# Nanobody substitutions against a Streptomyces phosphopantetheine-binding protein

The nanobody covers a largely helical surface of a Streptomyces phosphopantetheine-binding protein, where exposed hydrophobic side chains lie beside a glutamine and several charged residues. All structures and binding outcomes here are computed predictions, and none has been measured.

Target sequence: MTPVAAHLAQARDLLRGCLRPPSMSDLISDTDLLAYAGVDSLATIQLIARCEAVLDRPLTPHEAGGLDSITAVAELLATSPAAGTGTSTEGTSERGRA

Starting nanobody: QVQLQESGGGLVQAGGSLRLSCAASRSIDSIVVMNWYRQPPGMQRELVATIVRGGTTAYADSVKGRFTISRDRARNTVYLQMNSLKPEDTGVYYCNAEPVNRPTGSVYEYWGQGTQVTVSS

Predicted structure:
């Protein structure tokens, strides 16, 4: 299970708060464009704020503009809370010596 | 858990104004989204206005330019100023809040009891 896949349920849950009825999120596939699924400007503002609350930081304009699918939201959520907390990574050029 | 209490509804003539209040039982800094919804007679509940923790506001097209959502962080209260009221604004107005930290499970938003607004022609 990828880190993105681990966040898909969370991303869908944040989207439910944007929709009426909330169950409409069950009709949206992970890759559907949210704008065409009925997520309007009000819903988008709310979704951004929910993501910021989860990440405990503001989103950049690029990040805010990139929330176009459930997968995109999950990718954003996967970048912060679990990123290497208390753990060093090795292998490619990621280490600080590279 | 968030408790919400609306007030300020009533009977008003078309063209009049009302201000609704929604007092929250915890700091509004711990609430990511606060909303006003309305349910017209015999119709589905619809979103009217939203204010998010960062201060951004948004409105349904039917109320833009007439309604203003605002907040008083010191009083943990959100307001809906309603001007130039029309008979079609009649309905039950509900305050709704989503906390920053949502418990695992289905509960992710809290509702007030609603306040009746009646606009007579």
């Amino acid at each position: 299970m990828t880190p993105v896949a681990a966040h898909l349920a969370q991303a869908r849950d944040l989207l439910r708060g944007c929709l009426r009825p909330p169950s409409m999120s069950d009709l949206i596939s992970d890759t559907d464009l949210l704008a065409y699924a009925g997520v309007d400007s009000l819903a988008t503002i709310q979704l951004i704020a929910r993501c910021e609350a989860v990440l405990d930081r503001p989103l950049t304009p690029h990040e805010a503009g990139g929330l176009d699918s459930i997968t995109a939201v999950a990718e954003l959520l996967a970048t912060s809370p679990a990123a290497g907390t208390g753990t060093s990574t090795e292998g490619t050029s990621e280490r600080g010596r590279a | 858990q968030v408790q919400l209490q609306e007030s300020g509804g009533g009977l008003v003539q078309a063209g009049g104004s009302l201000r609704l209040s929604c007092a929250a039982s915890r700091s509004i800094d711990s609430i990511v989204v606060m909303n006003w919804y309305r349910q017209p007679p015999g119709m589905q509940r619809e979103l009217v206005a939203t204010i998010v923790r960062g201060g951004t506001t948004a409105y349904a097209d039917s109320v833009k330019g007439r309604f203003t959502i605002s907040r008083d962080r010191a009083r943990n209260t959100v307001y809906l100023q309603m001007n130039s009221l029309k008979p079609e604004d009649t309905g039950v107005y509900y305050c709704n809040a989503e906390p920053v930290n949502r418990p695992t499970g289905s509960v992710y938003e809290y509702w007030g009891q609603g306040t009746q607004v009646t606009v007579s022609s």

Numbering runs sequentially along each chain, not by an antibody scheme. Initially, the binder's CDR2 lies against target Leu42, Ile45 and Ala49, while binder Asn35 and Thr50 hydrogen-bond to target Gln46. CDR3 forms salt bridges with target Asp13, Arg20 and Arg50. Each mutant is built on the best design so far and compared with it. Substitutions are always in the binder.

## Threonine at 52, arginine at 103 and 106

With threonine in place of Val52 and arginine in place of both Pro103 and Ser106, predicted binding is weaker. Val52 in CDR2 originally rests on target Ile45 and Ala49, while the two CDR3 positions have no consistent contact. The mutant cannot be placed reliably, so the cause is unclear.

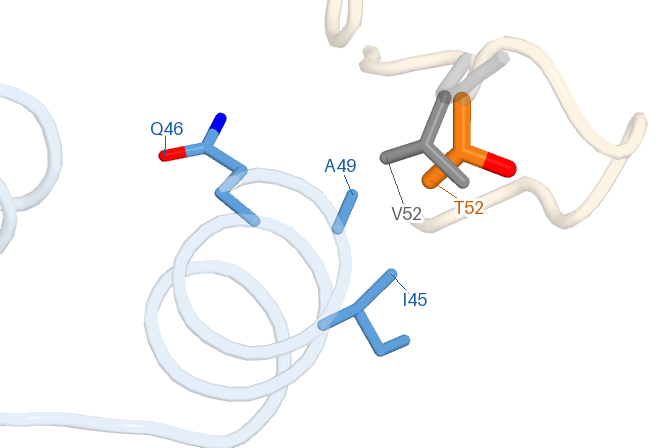
Threonine in place of Val52, overlaid on the earlier pose near target Ile45, Gln46 and Ala49, with the old side chain gray, the new orange and target residues blue. Dashes in these pictures mark polar contacts in a single prediction; the text goes by what most predictions agree on, which may be fewer bonds.

## Leucine at 28, methionine at 56, arginine at 103

Leucine in place of Ile28, methionine in place of Thr56 and arginine in place of Pro103 make predicted binding stronger. Thr56 in CDR2 meets target Ile45, and the longer, nonpolar methionine also reaches target Ile48. The binder shifts, bringing its Thr50 and Ala58 against Ile45 but breaking its Arg102 salt bridge to target Asp13.

Positions 28 and 103 stay clear of the target, so better hydrophobic coverage is a plausible explanation, though no substitution is isolated. All three carry forward.

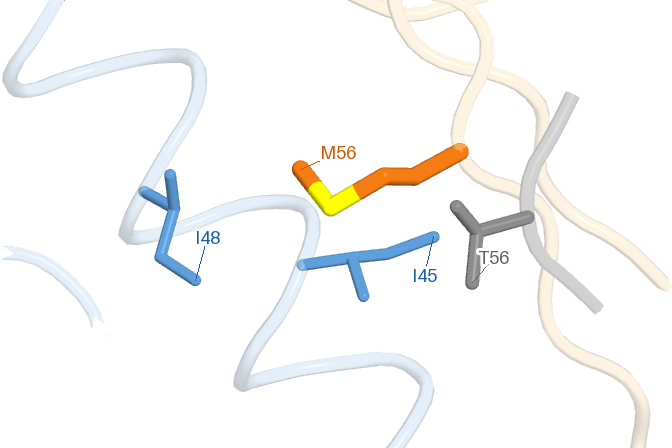
Methionine in place of Thr56, with target Ile45 and Ile48.

## Threonine at 52

Threonine in place of Val52, on its own, has a negative predicted effect. It keeps target Ala49 but loses Ile45, and as the pose moves, binder Tyr37 loses its hydrogen bond to target Arg20. Exchanging a methyl for a hydroxyl may cost nonpolar contact in this setting.

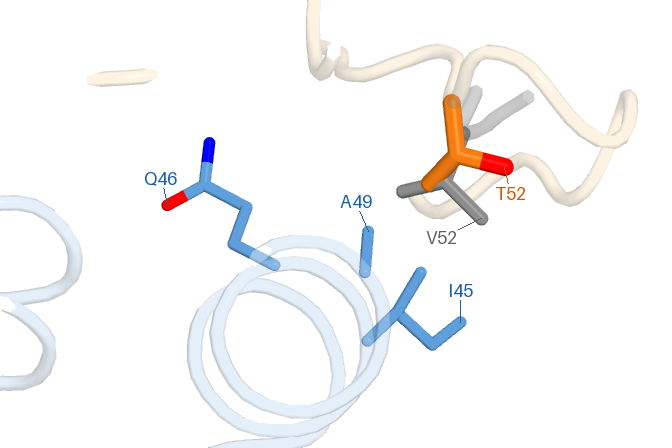
Threonine in place of Val52, with target Ile45, Gln46 and Ala49.

## Tyrosine at 35

Predicted binding is much weaker with tyrosine in place of Asn35. The small CDR1 amide hydrogen-bonds to target Gln46, and a bulky ring probably cannot fit the same space. No dependable pose emerges.

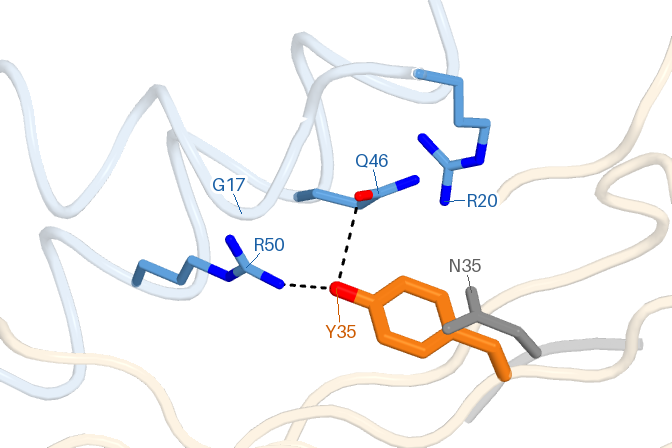
Tyrosine in place of Asn35, with target Gly17, Arg20, Gln46 and Arg50.

## Tyrosine at 32

Tyrosine in place of Val32 has a strongly negative predicted effect. This CDR1 valine sits against target Ala49 and Ala53. Such small residues let the helix come close, likely leaving little room for a ring, although the mutant's placement is too uncertain to confirm that.

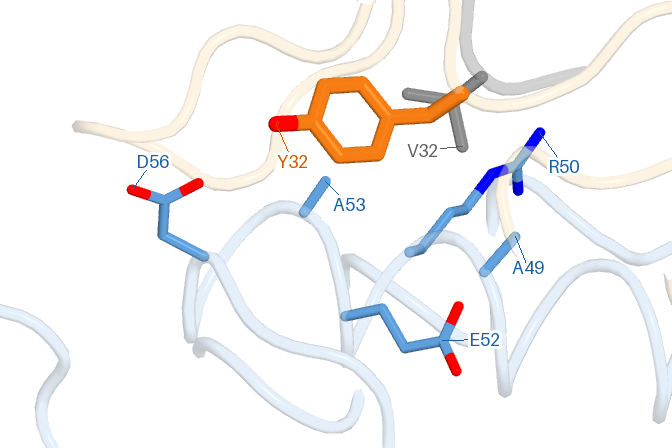
Tyrosine in place of Val32, with target Ala49, Arg50, Glu52, Ala53 and Asp56.

## Alanine at 52

Alanine in place of Val52 weakens predicted binding. The pose shifts, and alanine only grazes target Ile45 and Ala49, suggesting that it is too short to fill the space valine occupies.

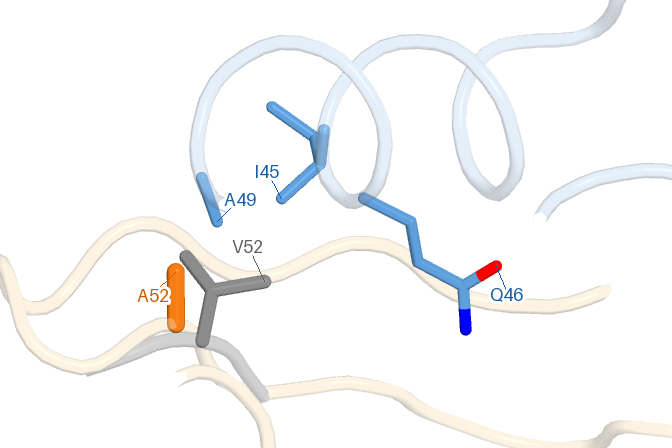
Alanine in place of Val52, with target Ile45, Gln46 and Ala49.

## Arginine at 106

With arginine in place of Ser106, predicted binding is stronger. Serine has no lasting contact, whereas arginine brushes target Asp13, whose opposite charge may attract it. The binder also resettles: its Val52 meets target Gln46, and its Arg53 replaces its Val100 against target Ala53. Binder Arg102 gains a hydrogen bond to that alanine's backbone. Arg106 is kept.

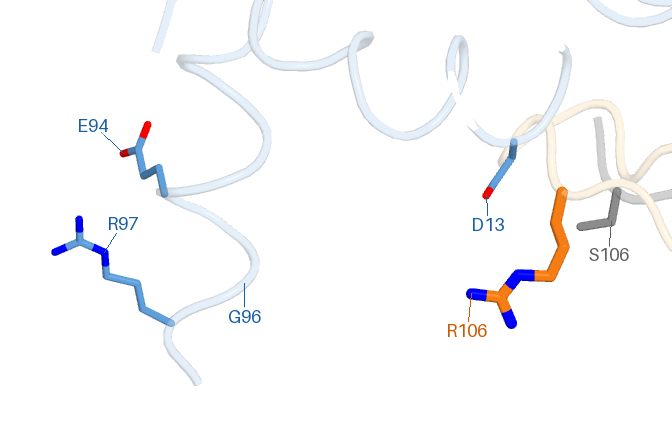
Arginine in place of Ser106, with target Asp13, Glu94, Gly96 and Arg97.

## Threonine at 52, serine at 54, alanine at 105

Combining threonine in place of Val52, serine in place of Gly54 and alanine in place of Gly105 makes predicted binding much weaker. Thr52 holds target Ala49 but loses Ile45 and Gln46, and Ser54 gains only a faint contact with target Glu52. In CDR3, Gly105 skims target Gln10, Asp13, Leu14 and Val54, while alanine skims just Gln10 and Val54. Binder Arg53 and Arg102 also lose contacts with target Ala53.

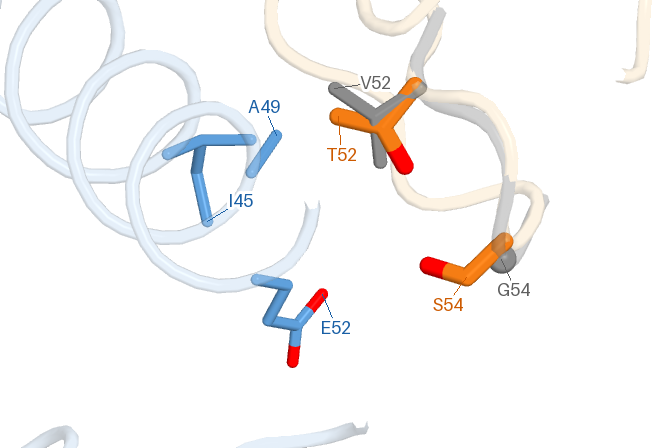
Threonine in place of Val52 and serine in place of Gly54, with the old binder overlaid on the new pose near target Ile45, Ala49 and Glu52.

## Phenylalanine at 50 and 102, methionine at 58

The predicted effect of phenylalanine in place of both Thr50 and Arg102, with methionine in place of Ala58, is strongly negative. Phenylalanine can supply neither Thr50's side-chain hydrogen bond to target Gln46 nor Arg102's salt bridge to target Asp56. The added bulk at 50 and 58 may also crowd target Leu42. With no trustworthy pose, these explanations remain tentative.

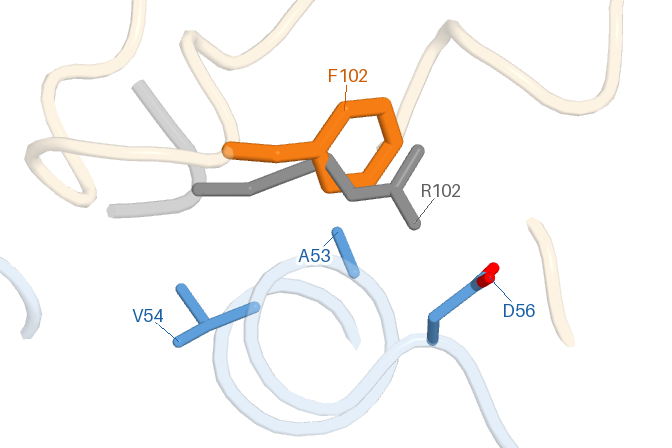
Phenylalanine in place of Arg102, with target Ala53, Val54 and Asp56.

## Isoleucine at 57, alanine at 105

Isoleucine in place of Thr57 and alanine in place of Gly105 leave predicted binding much weaker. Either residue at 57, in CDR2, scarcely reaches target Ile45. Ala105 settles against target Gln10 and Leu14, but binder Arg53 and Arg102 let go of target Ala53, which may outweigh that gain.

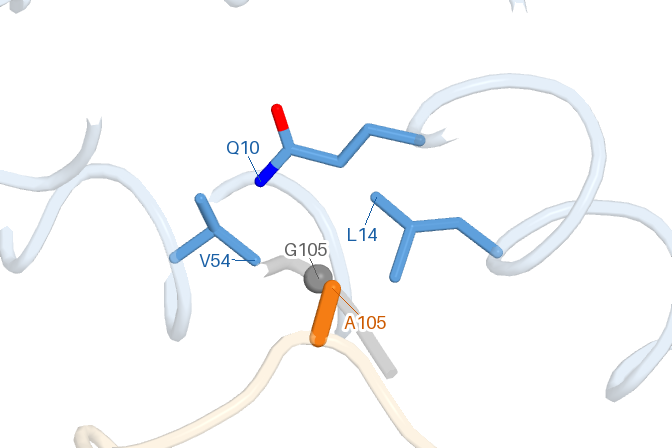
Alanine in place of Gly105, with target Gln10, Leu14 and Val54.

## Threonine at 52, alanine at 105

For threonine in place of Val52 with alanine in place of Gly105, predicted binding is much weaker. Ala105 makes only glancing contact, and the pose shifts. Target Gln46 loses contact with binder residues 33 and 52, along with its hydrogen bond from binder Thr50, a possible source of the decline.

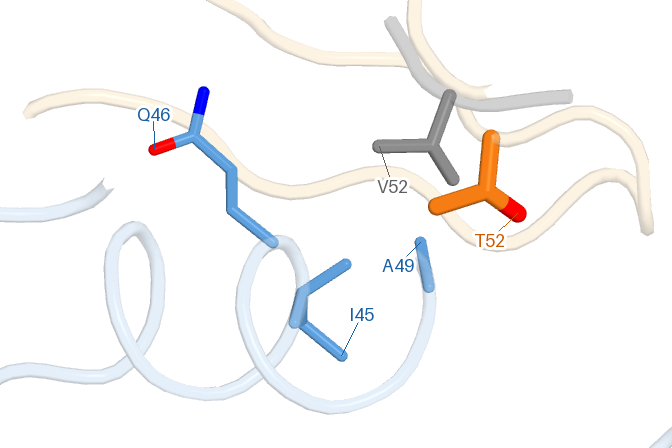
Threonine in place of Val52, with target Ile45, Gln46 and Ala49.

## Isoleucine at 57

Alone, isoleucine in place of Thr57 has a negative predicted effect. It remains at the fringe of target Ile45. Binder Met56 gains target Ile48 while binder Val52 loses target Gln46, a trade that does not clearly explain the result.

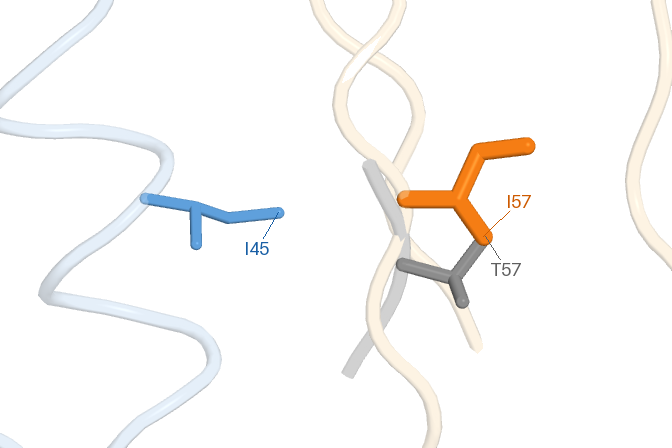
Isoleucine in place of Thr57, with target Ile45.

## Alanine at 105

Alanine in place of Gly105 by itself gives weaker predicted binding. The added methyl meets target Gln10 and Leu14, but binder Val52 and Arg102 lose packing against target Gln46 and Ala53, respectively. Restricting glycine's flexibility may disturb the fit of this particular design.

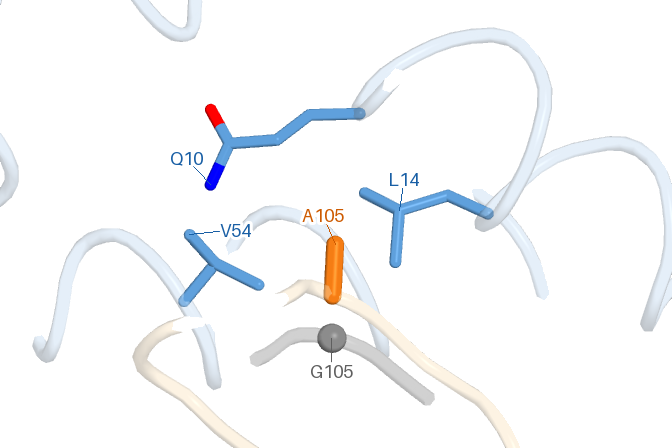
Alanine in place of Gly105, with target Gln10, Leu14 and Val54.

## Threonine at 52, isoleucine at 57

Pairing threonine in place of Val52 with isoleucine in place of Thr57 has a strongly negative predicted effect. The pair alters CDR2 where it faces target Ile45, but the modelled complex is too uncertain to show which contacts suffer.

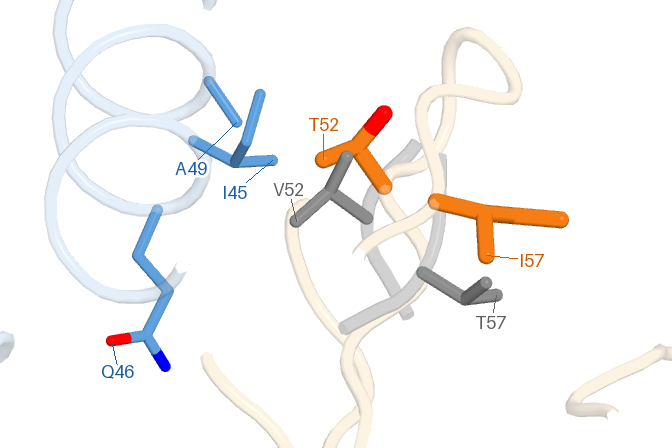
Threonine in place of Val52 and isoleucine in place of Thr57, with target Ile45, Gln46 and Ala49.

## Threonine at 52, leucine at 99

With threonine in place of Val52 and leucine in place of Pro99, predicted binding is stronger. Thr52 retains target Ile45 and Ala49, though not Gln46, and neither residue at 99 engages the target. Binder Glu98 takes over from binder Thr50 in hydrogen-bonding to Gln46. Target Arg16 gains packing from binder Val107 and a salt bridge from binder Glu109.

Removing proline's backbone constraint may let CDR3 fit better, although Leu99 is not tested alone. Both substitutions carry forward.

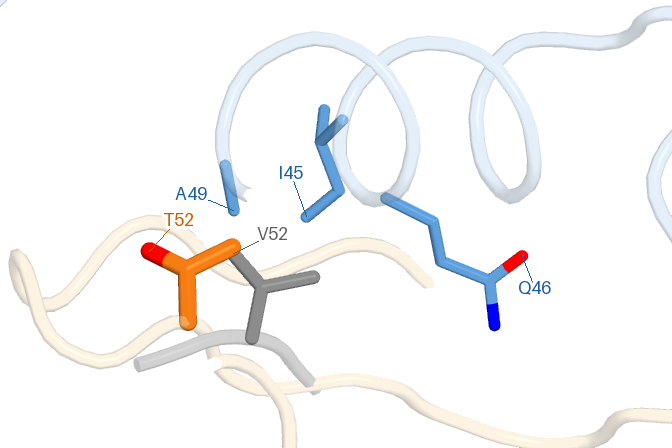
Threonine in place of Val52, with target Ile45, Gln46 and Ala49.

## Isoleucine at 57, alanine at 105, with Thr52 and Leu99

Isoleucine in place of Thr57 and alanine in place of Gly105 now have a positive predicted effect. Position 57 stays off the target, while Ala105 turns glancing contacts into packing against target Gln10 and Leu14. Binder Met56 gains target Ala49 and binder Val100 gains target Ala53, though Arg102 loses its hydrogen bond there.

The same pair lowers predicted binding before Thr52 and Leu99 arrive, so its value apparently depends on the surrounding loops. Both substitutions are kept.

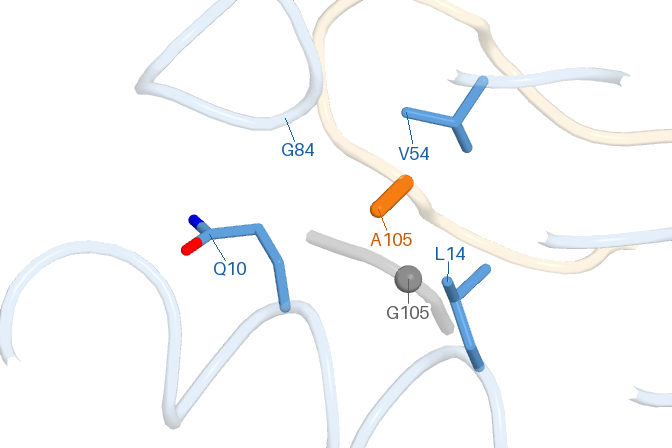
Alanine in place of Gly105, with target Gln10, Leu14, Val54 and Gly84.

## What this target wants from a binder

The best design overall carries Leu28, Thr52, Met56, Ile57, Leu99, Arg103, Ala105 and Arg106. Its interface is confidently modelled, and its predicted binding is much stronger than the starting nanobody's.

Final nanobody: QVQLQESGGGLVQAGGSLRLSCAASRSLDSIVVMNWYRQPPGMQRELVATITRGGMIAYADSVKGRFTISRDRARNTVYLQMNSLKPEDTGVYYCNAELVNRRTARVYEYWGQGTQVTVSS

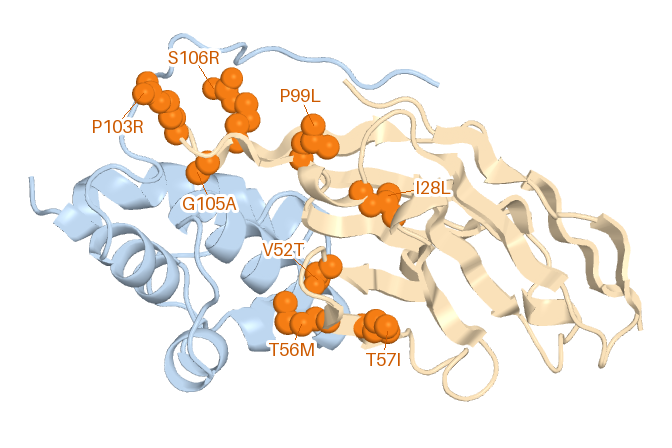
The final complex, with the target pale blue, the binder pale orange and substituted side chains as orange spheres.

The predictions favor nonpolar coverage of target Leu42, Ile45, Ile48, Ala49 and Ala53. Compact Val32 and Ala58, framework Leu47, a branched residue at 52 and the longer Met56 supply it. Target Gln46 suits hydrogen-bonding partners, here binder Asn35 and Glu98.

In CDR3, the favored design pairs acidic Glu98 and Glu109 with target Arg50 and Arg16, respectively, and sets small nonpolar Ala105 and Val107 against target Leu14. Binder Arg102 lies along target Val54 and Asp56.

The predictions argue against tyrosine at binder 32 or 35, alanine at 52, and the combined hydrophobic substitutions at 50, 58 and 102. Thr52, Ile57 and Ala105 each weaken predicted binding alone and are favored only in designs that also contain Leu99, so they are best considered together.